The target was the cold-shock domain of human calcium-regulated heat-stable protein 1. Its site was a face of β-strands with exposed aromatic side chains, bordered by loops bearing lysines and prolines.

Target sequence: VYKGVCKCFCRSKGHGFITPADGGPDIFLHISDVEGEYVPVEGDEVTYKMCSIPPKNEKLQAVEVVIT

Starting antibody Fv: VH: QVELVQSGAEVKKPGESLKISCKGSGYISPSLSTGWVRQAPGKGLEWMGEILLYDDIIEYSPSFQGQVTISADKSISTAYLQWSSLKASDTAMYYCARLDYAAKAIDYWGQGTLVTVSS VL: DIALTQPASVSGSPGQSITISCTGTSSDPRRLFTFSWYQQHPGKAPKLMIYEDSYRASGVSNRFSGSKSGNTASLTISGLQAEDEADYYCSSLSFSEDALVFGGGTKLTVL

Structure prediction before any mutation:
């Protein structure tokens, strides 16, 4: 489980990005991976797990995103 | 190996319709979109818009809203760019592009489709 | 509204290093830019060189490096070779503008 902050979220596209608490590149976030019915906004503190993005498995995205 | 393969060059007259195609890998992911980039002769690159196949969402850049139609057929892994009535100013190279939101960049480009519109 | 500004041209001799700049401007002063760079040879499709400011795309020579300071990105090509002669475009992804934006392009001439 990782911690971060919602950097931005575009409602019309249903996705956004997380700034990881531990540094490194922004992590992609899709609304279908947010638990509950809350739509993320900039500044929300979140917890998440990471998973590789097929087929290359070279980039990561957030899954099981919980706004705390 | 992922490739984006575009339909061949087109020579058209003003007022004619046109639909060009871009066949991709068929992989659908929330982080990937298929977009279109225009390059007029001797000019730079312009993002026209995209289709996010996972979400079934089409988004256009403001200057291209209402000027073209972006669509796709998921069953044959093909995206389309379409004009109902071509203008001479539509003469350009058109690239399809895979935008990878996880990288915030276009990771694959099609070979381009040259569209020439002249009387 | 955002814009990316690049010099129209740069030149260098084989073996030298050159830097191409790209400055982002926006009506929103809080705007932070994340840049990518593309190389385009005449008559060819663009190719991704650098993403997220400084990461090289797969298969790109380590002679190419990217950096950012404030809202200005830099693409540095070391050990310049004739094959590096091309147009170079910076780009930034904007959620608030709902568009990918390109700079005007920089023509690199190798002596």
């Amino acid at each position: 489980v990782y911690k971060g902050v919602c950097k931005c979220f575009c409602r019309s596209k249903g996705h956004g990005f997380i700034t990881p608490a531990d540094g490194g590149p922004d992590i992609f976030l899709h609304i279908s991976d947010v638990e509950g019915e809350y739509v993320p906004v900039e500044g929300d503190e979140v917890t998440y797990k990471m998973c590789s993005i097929p087929p290359k498995n070279e980039k990561l995205q957030a899954v099981e995103v919980v706004i705390t | 190996q992922v490739e984006l393969v575009q339909s061949g060059a087109e020579v058209k007259k003003p007022g004619e319709s046109l639909k060009i195609s871009c066949k991709g890998s068929g992989y659908i992911s929330p982080s990937l979109s298929t977009g279109w980039v225009r390059q007029a002769p001797g000019k730079g690159l312009e993002w026209m818009g995209e289709i996010l196949l996972y979400d079934d969402i089409i988004e256009y850049s403001p200057s291209f809203q209402g000027q073209v139609t972006i669509s796709a057929d998921k069953s044959i892994s093909t995206a389309y760019l379409q004009w109902s009535s071509l203008k001479a100013s539509d003469t350009a190279m058109y690239y399809c592009a895979r935008l990878d939101y996880a990288a915030k960049a276009i990771d694959y480009w099609g070979q381009g489709t040259l569209v020439t519109v002249s009387s | 509204d955002i814009a990316l500004t690049q010099p129209a041209s740069v030149s260098g001799s084989p073996g030298q290093s050159i830097t191409i700049s790209c400055t982002g401007t926006s009506s929103d002063p809080r705007r932070l830019f994340t840049f990518s760079w593309y190389q385009q040879h005449p008559g060819k499709a663009p190719k991704l060189m650098i993403y997220e400011d400084s990461y090289r795309a797969s298969g790109v020579s380590n002679r190419f490096s990217g950096s950012k300071s404030g809202n200005t990105a830099s693409l540095t090509i070391s050990g310049l070779q004739a094959e590096d002669e091309a147009d170079y475009y910076c780009s930034s992804l904007s959620f608030s503008e709902d568009a990918l934006v390109f700079g005007g392009g920089t023509k690199l001439t190798v002596l």

Binder residues carry the prefix H: (heavy chain) or L: (light chain), and target residues carry none. Numbering is sequential along each chain. The strands presented H15, F17, F28 and H30, and the loops supplied K13, D26 and the stretch from I53 to K59. All structures were modelled, and every statement about binding is a prediction drawn from them rather than a measurement.

## Step 1: CDR-H3 and CDR-L3

With H:A103→E, L:F95→E and L:E97→G, the modelled interface improved, and the variant became the reference. H:E103 rested against K59, which alanine had only grazed, and L:G97 formed a backbone hydrogen bond to K13. L:E95 gave up the phenylalanine's contacts with C8, C10, H15 and F17. No single substitution could be credited.

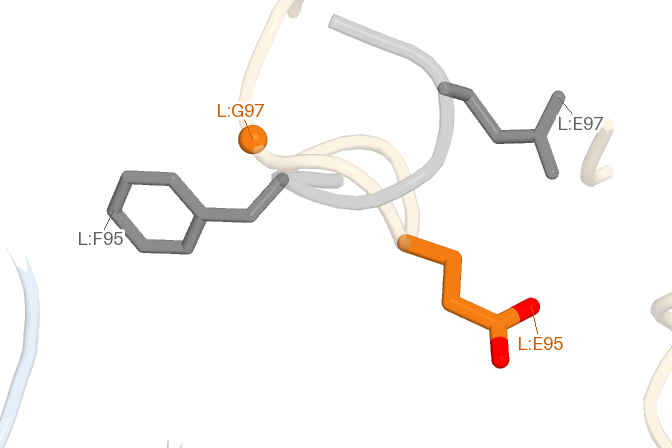
L:F95→E and L:E97→G, with the old binder laid onto the new pose, old side chains gray and new ones orange; target residues, blue elsewhere, were too distant to draw. Each close-up shows one of several predicted models, with close polar atoms joined by dashes; some don't hold up in repeat predictions, and the text doesn't count them.

## Step 2: Three acidic side chains

H:D100→E, L:L32→E and L:S94→D were together predicted to be advantageous and were carried into the reference. The longer H:E100 just reached I53, while neither light-chain position held a steady target contact before or after. Elsewhere, H:K104 settled against D26 and L:Y55 against P25. Added negative charge may have suited the lysine-rich site.

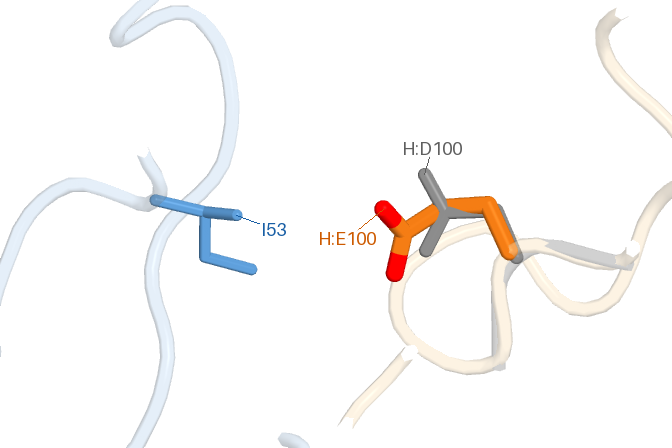
H:D100→E beside target I53.

## Step 3: Serine at L:98

L:D98→S was predicted to be tolerated, without displacing the reference. Serine kept the backbone hydrogen bond to K13 and also lay against that lysine. A main-chain bond needs no particular side chain, which may explain the indifference.

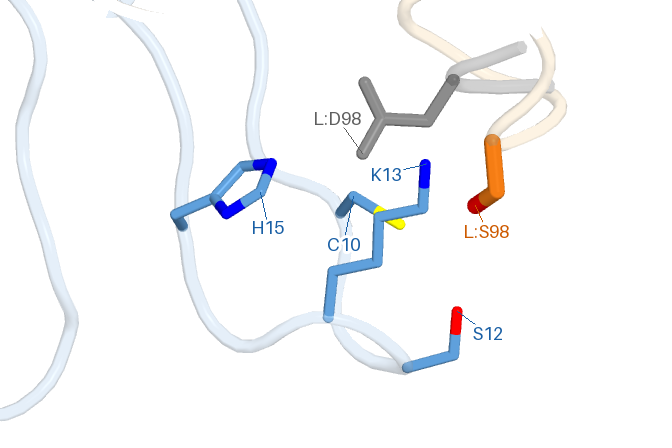
L:D98→S with target C10, S12, K13 and H15.

## Step 4: Aspartate at H:103

The modelled interface deteriorated sharply with H:E103→D. Glutamate had lain against K59, whereas the variant could not be placed reliably on the target. Aspartate holds the same charge one methylene closer to the backbone, but the contacts did not explain so large an effect.

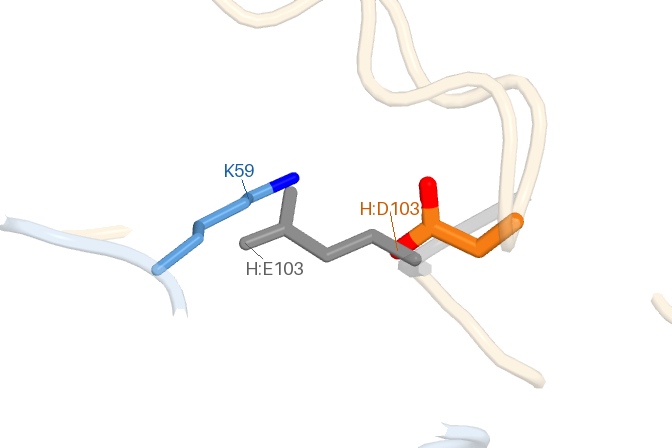
H:E103→D near target K59, with the old binder laid onto the new pose.

## Step 5: Aspartate at H:52

H:L52→D was predicted to be severely damaging. Leucine had supported K13, which aspartate scarcely reached, and the hydrogen bond from H:Y101 to K13 disappeared. A new salt bridge between H:E103 and K59 did not compensate. K13 already had a charged partner in H:E50, so its aliphatic stem probably gained more from a nonpolar neighbour than from another acid.

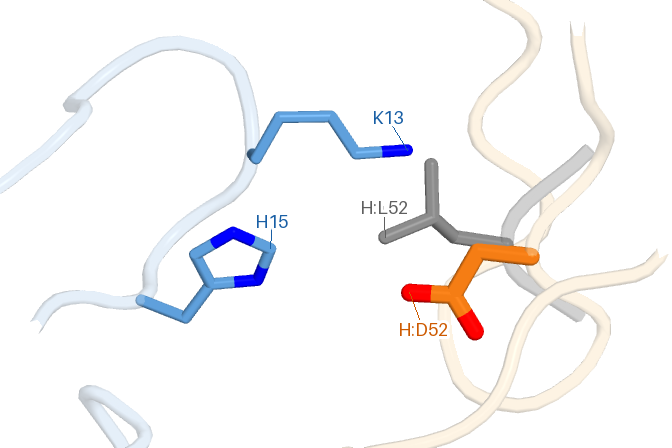
H:L52→D with target K13 and H15.

## Step 6: CDR-H1, CDR-H3 and CDR-L2

Combining H:S31→L, H:E103→Q and L:E52→D made the modelled interface deteriorate greatly. Leucine kept the contact with F28 and added I53, and glutamine stayed against K59. The shortened L:D52, however, lost its salt bridge to K59, and H:Y27 no longer lay against P54. The broken ion pair was a plausible cause, though it was not isolated.

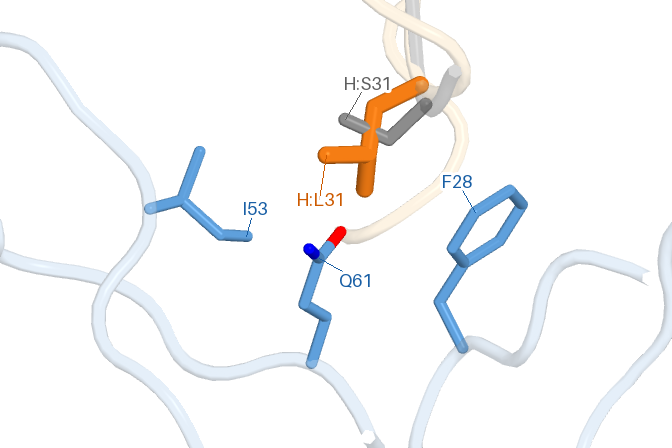
H:S31→L with target F28, I53 and Q61.

## Step 7: Three neutral replacements

H:D56→S, H:E103→A and L:D98→N left the modelled interface about level, and the reference stood. Position H:56 had no steady target contact in either form, alanine withdrew to the edge of K59, and asparagine preserved the backbone bond to K13. None of these three charges appeared essential.

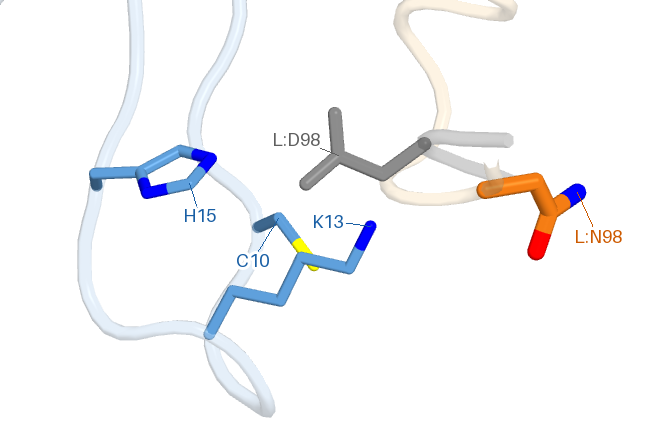
L:D98→N with target C10, K13 and H15.

## Step 8: Two tyrosines and a glycine

The set H:Y101→F, L:Y55→F and L:G97→D was predicted to be tolerated but was not retained. H:F101 stayed against H15 and F28 while losing F17 and the hydrogen bond to K13. L:F55 left P25, and L:D97 bonded to K13 through its backbone. Either the hydroxyls mattered little, or new contacts, including those of L:D98 with C10 and H15, offset their loss.

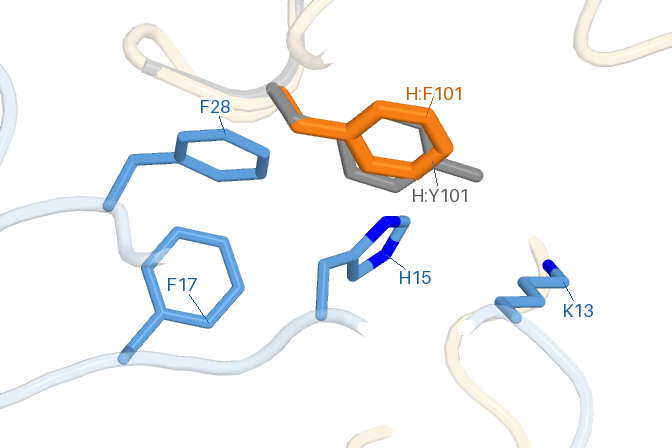
H:Y101→F among target K13, H15, F17 and F28.

## Step 9: CDR-H3, CDR-L1 and CDR-L3

After H:E100→D, L:T34→V and L:D98→N, the modelled interface deteriorated. H:D100 lost the light touch on I53, L:N98 lost the backbone bond to K13, and position L:34 remained without a steady target contact. Since L:D98→N had been tolerated in step 7, suspicion fell more on the other two substitutions.

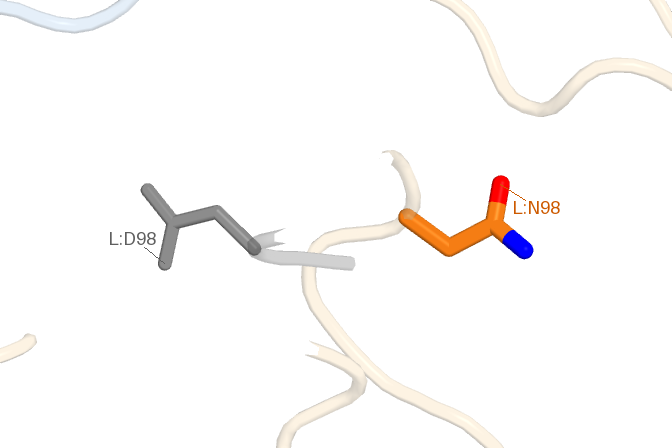
L:D98→N, with the old binder laid onto the new pose and no target residue near enough to draw.

## Step 10: Asparagine at H:102

H:A102→N was predicted to be damaging. Alanine had brushed F28, I53 and K59, and asparagine added only glancing contacts with L60 and Q61. Meanwhile K59 exchanged its salt bridge with L:E52 for one with H:E103. A larger, polar group in this confined spot may have disturbed the arrangement around the lysine.

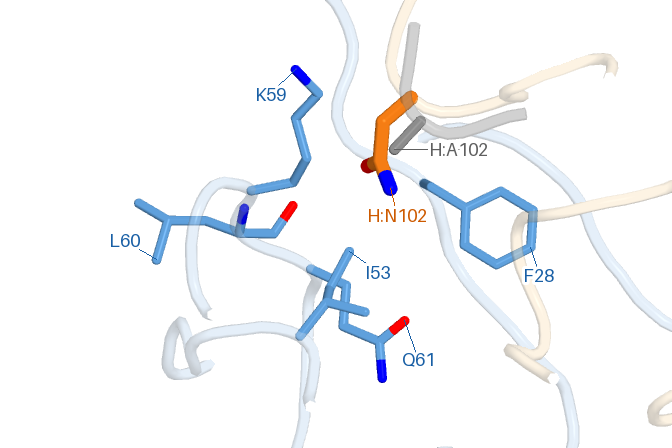
H:A102→N with target F28, I53, K59, L60 and Q61.

## Step 11: Three aliphatic side chains

H:Y27→L, H:P30→L and L:Y55→I brought a large deterioration of the modelled interface, and no dependable pose emerged. In the reference, H:Y27 had covered P54 and P55 and hydrogen-bonded to the P54 backbone, H:P30 had met H30, and L:Y55 had met P25. Flat aromatic rings pair well with proline, and branched side chains may have been poor replacements, although the three effects could not be separated.

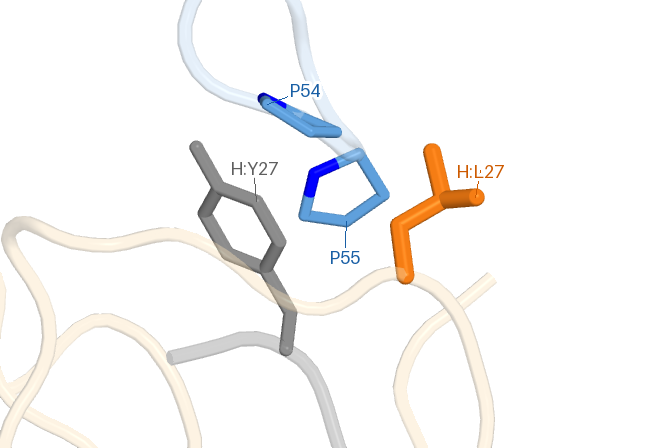
H:Y27→L near target P54 and P55, with the old binder laid onto the new pose.

## Step 12: Tyrosine at H:100

On its own, H:E100→Y was predicted to be highly damaging. Glutamate had only skimmed I53, yet the tyrosine variant had no reliable placement. With so little direct contact to lose, the likelier causes were the ring's bulk or the missing charge.

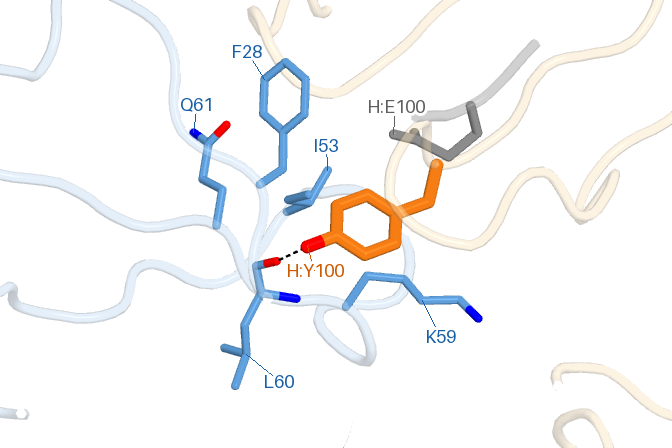
H:E100→Y with target F28, I53, K59, L60 and Q61.

## Step 13: Alanine at H:103

The modelled interface was essentially unchanged by H:E103→A, and the reference kept its glutamate. Contact with K59 dwindled, while L:E52 gained P25 and L:D98 gained C10 and H15. Glutamate thus seemed dispensable, suggesting that step 4 reflected something particular to aspartate rather than simple loss of reach.

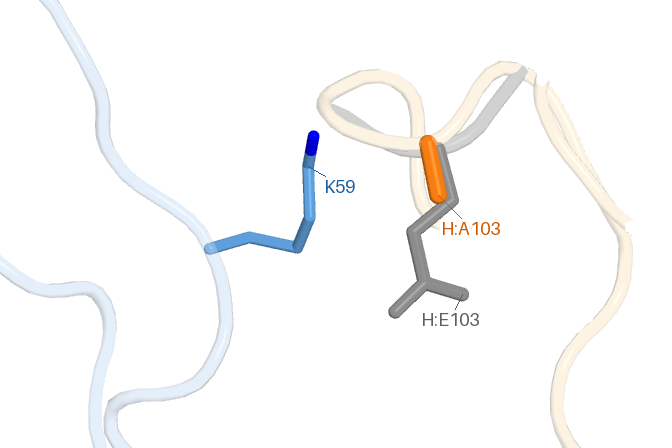
H:E103→A beside target K59.

## Step 14: Threonine at H:30

With H:P30→T the modelled interface improved slightly, and this variant became the reference. Threonine lay against target H30 as proline had, so the contacts did not explain the gain. Release of proline's backbone constraint was one possibility.

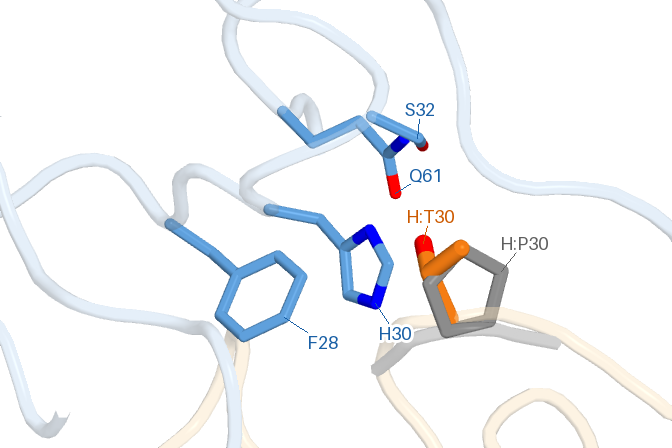
H:P30→T with target F28, H30, S32 and Q61.

## Step 15: Three aromatic side chains

Together, H:E100→Y, H:K104→Y and L:E52→W were predicted to be strongly damaging. H:Y100 spread along I53 to K56 and bonded to the I53 backbone, H:Y104 bonded to H15, and L:W52 reached F17. Against this, the salt bridges from H:K104 to D26 and L:E52 to K59 vanished, as did the hydrogen bonds from H:Y27 to P54 and H:E59 to S12. New aromatic contact apparently could not replace those polar pairings.

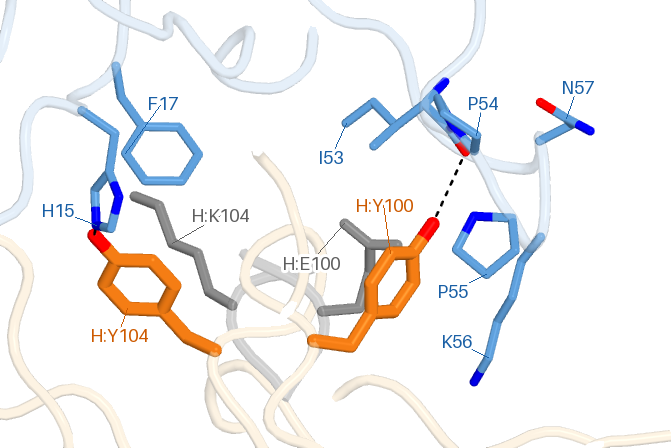
H:E100→Y and H:K104→Y with target H15, F17 and the loop from I53 to N57.

## Step 16: CDR-H1, CDR-L1 and CDR-L3

H:T30→P, L:E32→K and L:A99→G were predicted to be tolerated, leaving the reference in place. Proline kept the contact with H30, L:K32 came just within reach of K7, and glycine grazed K13 as alanine had. This was consistent with threonine's advantage being small.

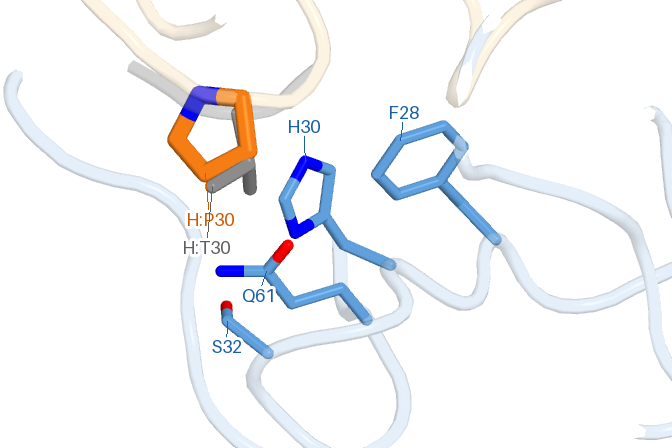
H:T30→P with target F28, H30, S32 and Q61.

## Step 17: Asparagine at L:98

Made alone, L:D98→N left the modelled interface much as it was and was not adopted. Both side chains only brushed K13. Farther away, H:E103 gained a salt bridge to K56 and H:Y27 lost its bond to the P54 backbone. The charge at L:98 again appeared unimportant.

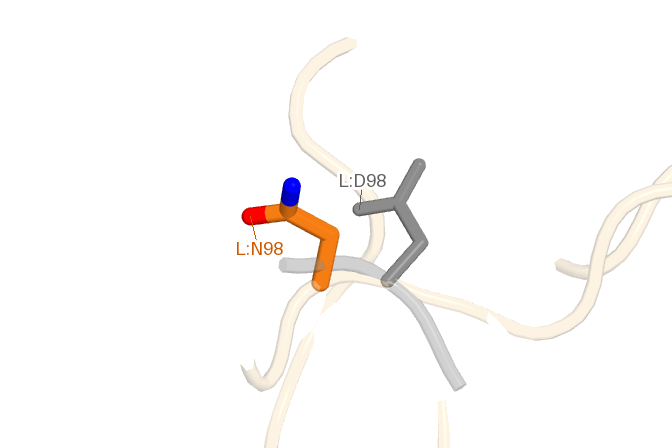
L:D98→N, with no target residue near enough to draw.

## Step 18: Arginine at H:31

The modelled interface deteriorated with H:S31→R. Arginine kept serine's contact with F28, extended to I53 and hydrogen-bonded to Q61, but H:Y27 lost its whole hold on P54 and P55. The long side chain seemed to win its contacts at its neighbour's expense.

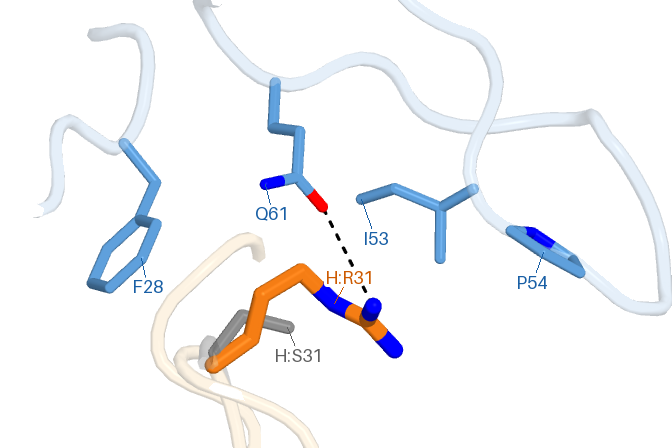
H:S31→R with target F28, I53, P54 and Q61.

## Step 19: Isoleucine at H:104

H:K104→I was predicted to be very damaging, and the variant yielded no trustworthy pose. Despite the nearby positive charge of K7, lysine had lain against F17 while forming a salt bridge with D26. Isoleucine offered hydrocarbon without the reach or charge, which probably accounted for the loss.

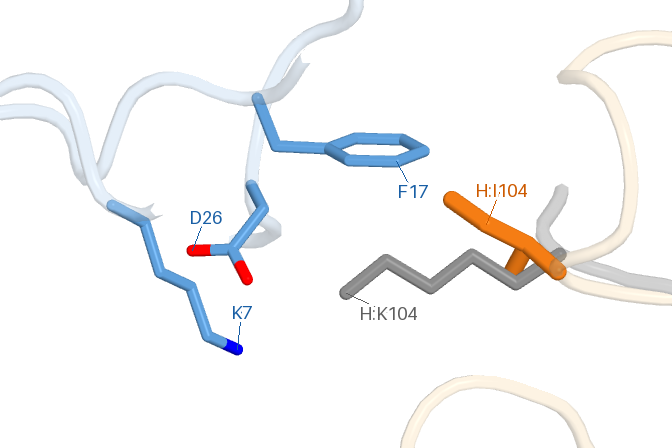
H:K104→I with target K7, F17 and D26.

## The resulting design and the target's preferences

The best design was the reference established in step 14, whose modelled interface was confidently placed and greatly improved over the start. It carried H:P30→T, H:D100→E, H:A103→E, L:L32→E, L:S94→D, L:F95→E and L:E97→G.

Final sequence: VH: QVELVQSGAEVKKPGESLKISCKGSGYISTSLSTGWVRQAPGKGLEWMGEILLYDDIIEYSPSFQGQVTISADKSISTAYLQWSSLKASDTAMYYCARLEYAEKAIDYWGQGTLVTVSS VL: DIALTQPASVSGSPGQSITISCTGTSSDPRREFTFSWYQQHPGKAPKLMIYEDSYRASGVSNRFSGSKSGNTASLTISGLQAEDEADYYCSSLDESGDALVFGGGTKLTVL

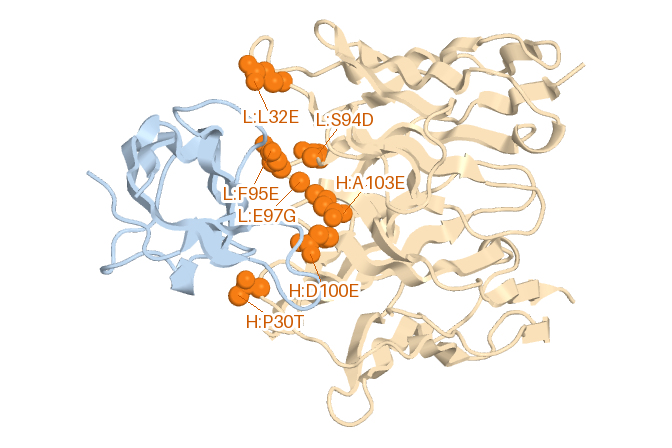
The final complex, with the target pale blue, the binder pale orange and side chains that differ from the start as orange spheres.

The predictions favored a binder that covered the aromatic face and paired with the charges around it. An aromatic ring at H:101 lay over H15, F17 and F28, with L:L93 and L:E95 also meeting F17 in the final model. Lysine at H:104 served both F17 and D26, and glutamate at L:52 reached K59; every variant seen to lose that salt bridge fared worse. K13 was best accommodated by the acidic H:E50 together with nonpolar neighbours, notably leucine at H:52. At the edges, H:Y27 covered P54 and P55, while H:T30, H:Y54 and H:D55 surrounded H30.

The predictions also favored small residues at H:31 and H:102 and glutamate at H:100. They allowed serine or asparagine at L:98 and alanine at H:103. They disfavored aspartate at H:52 or H:103, tyrosine at H:100, removal of the lysine at H:104, and bulky side chains that added contacts while displacing established ones.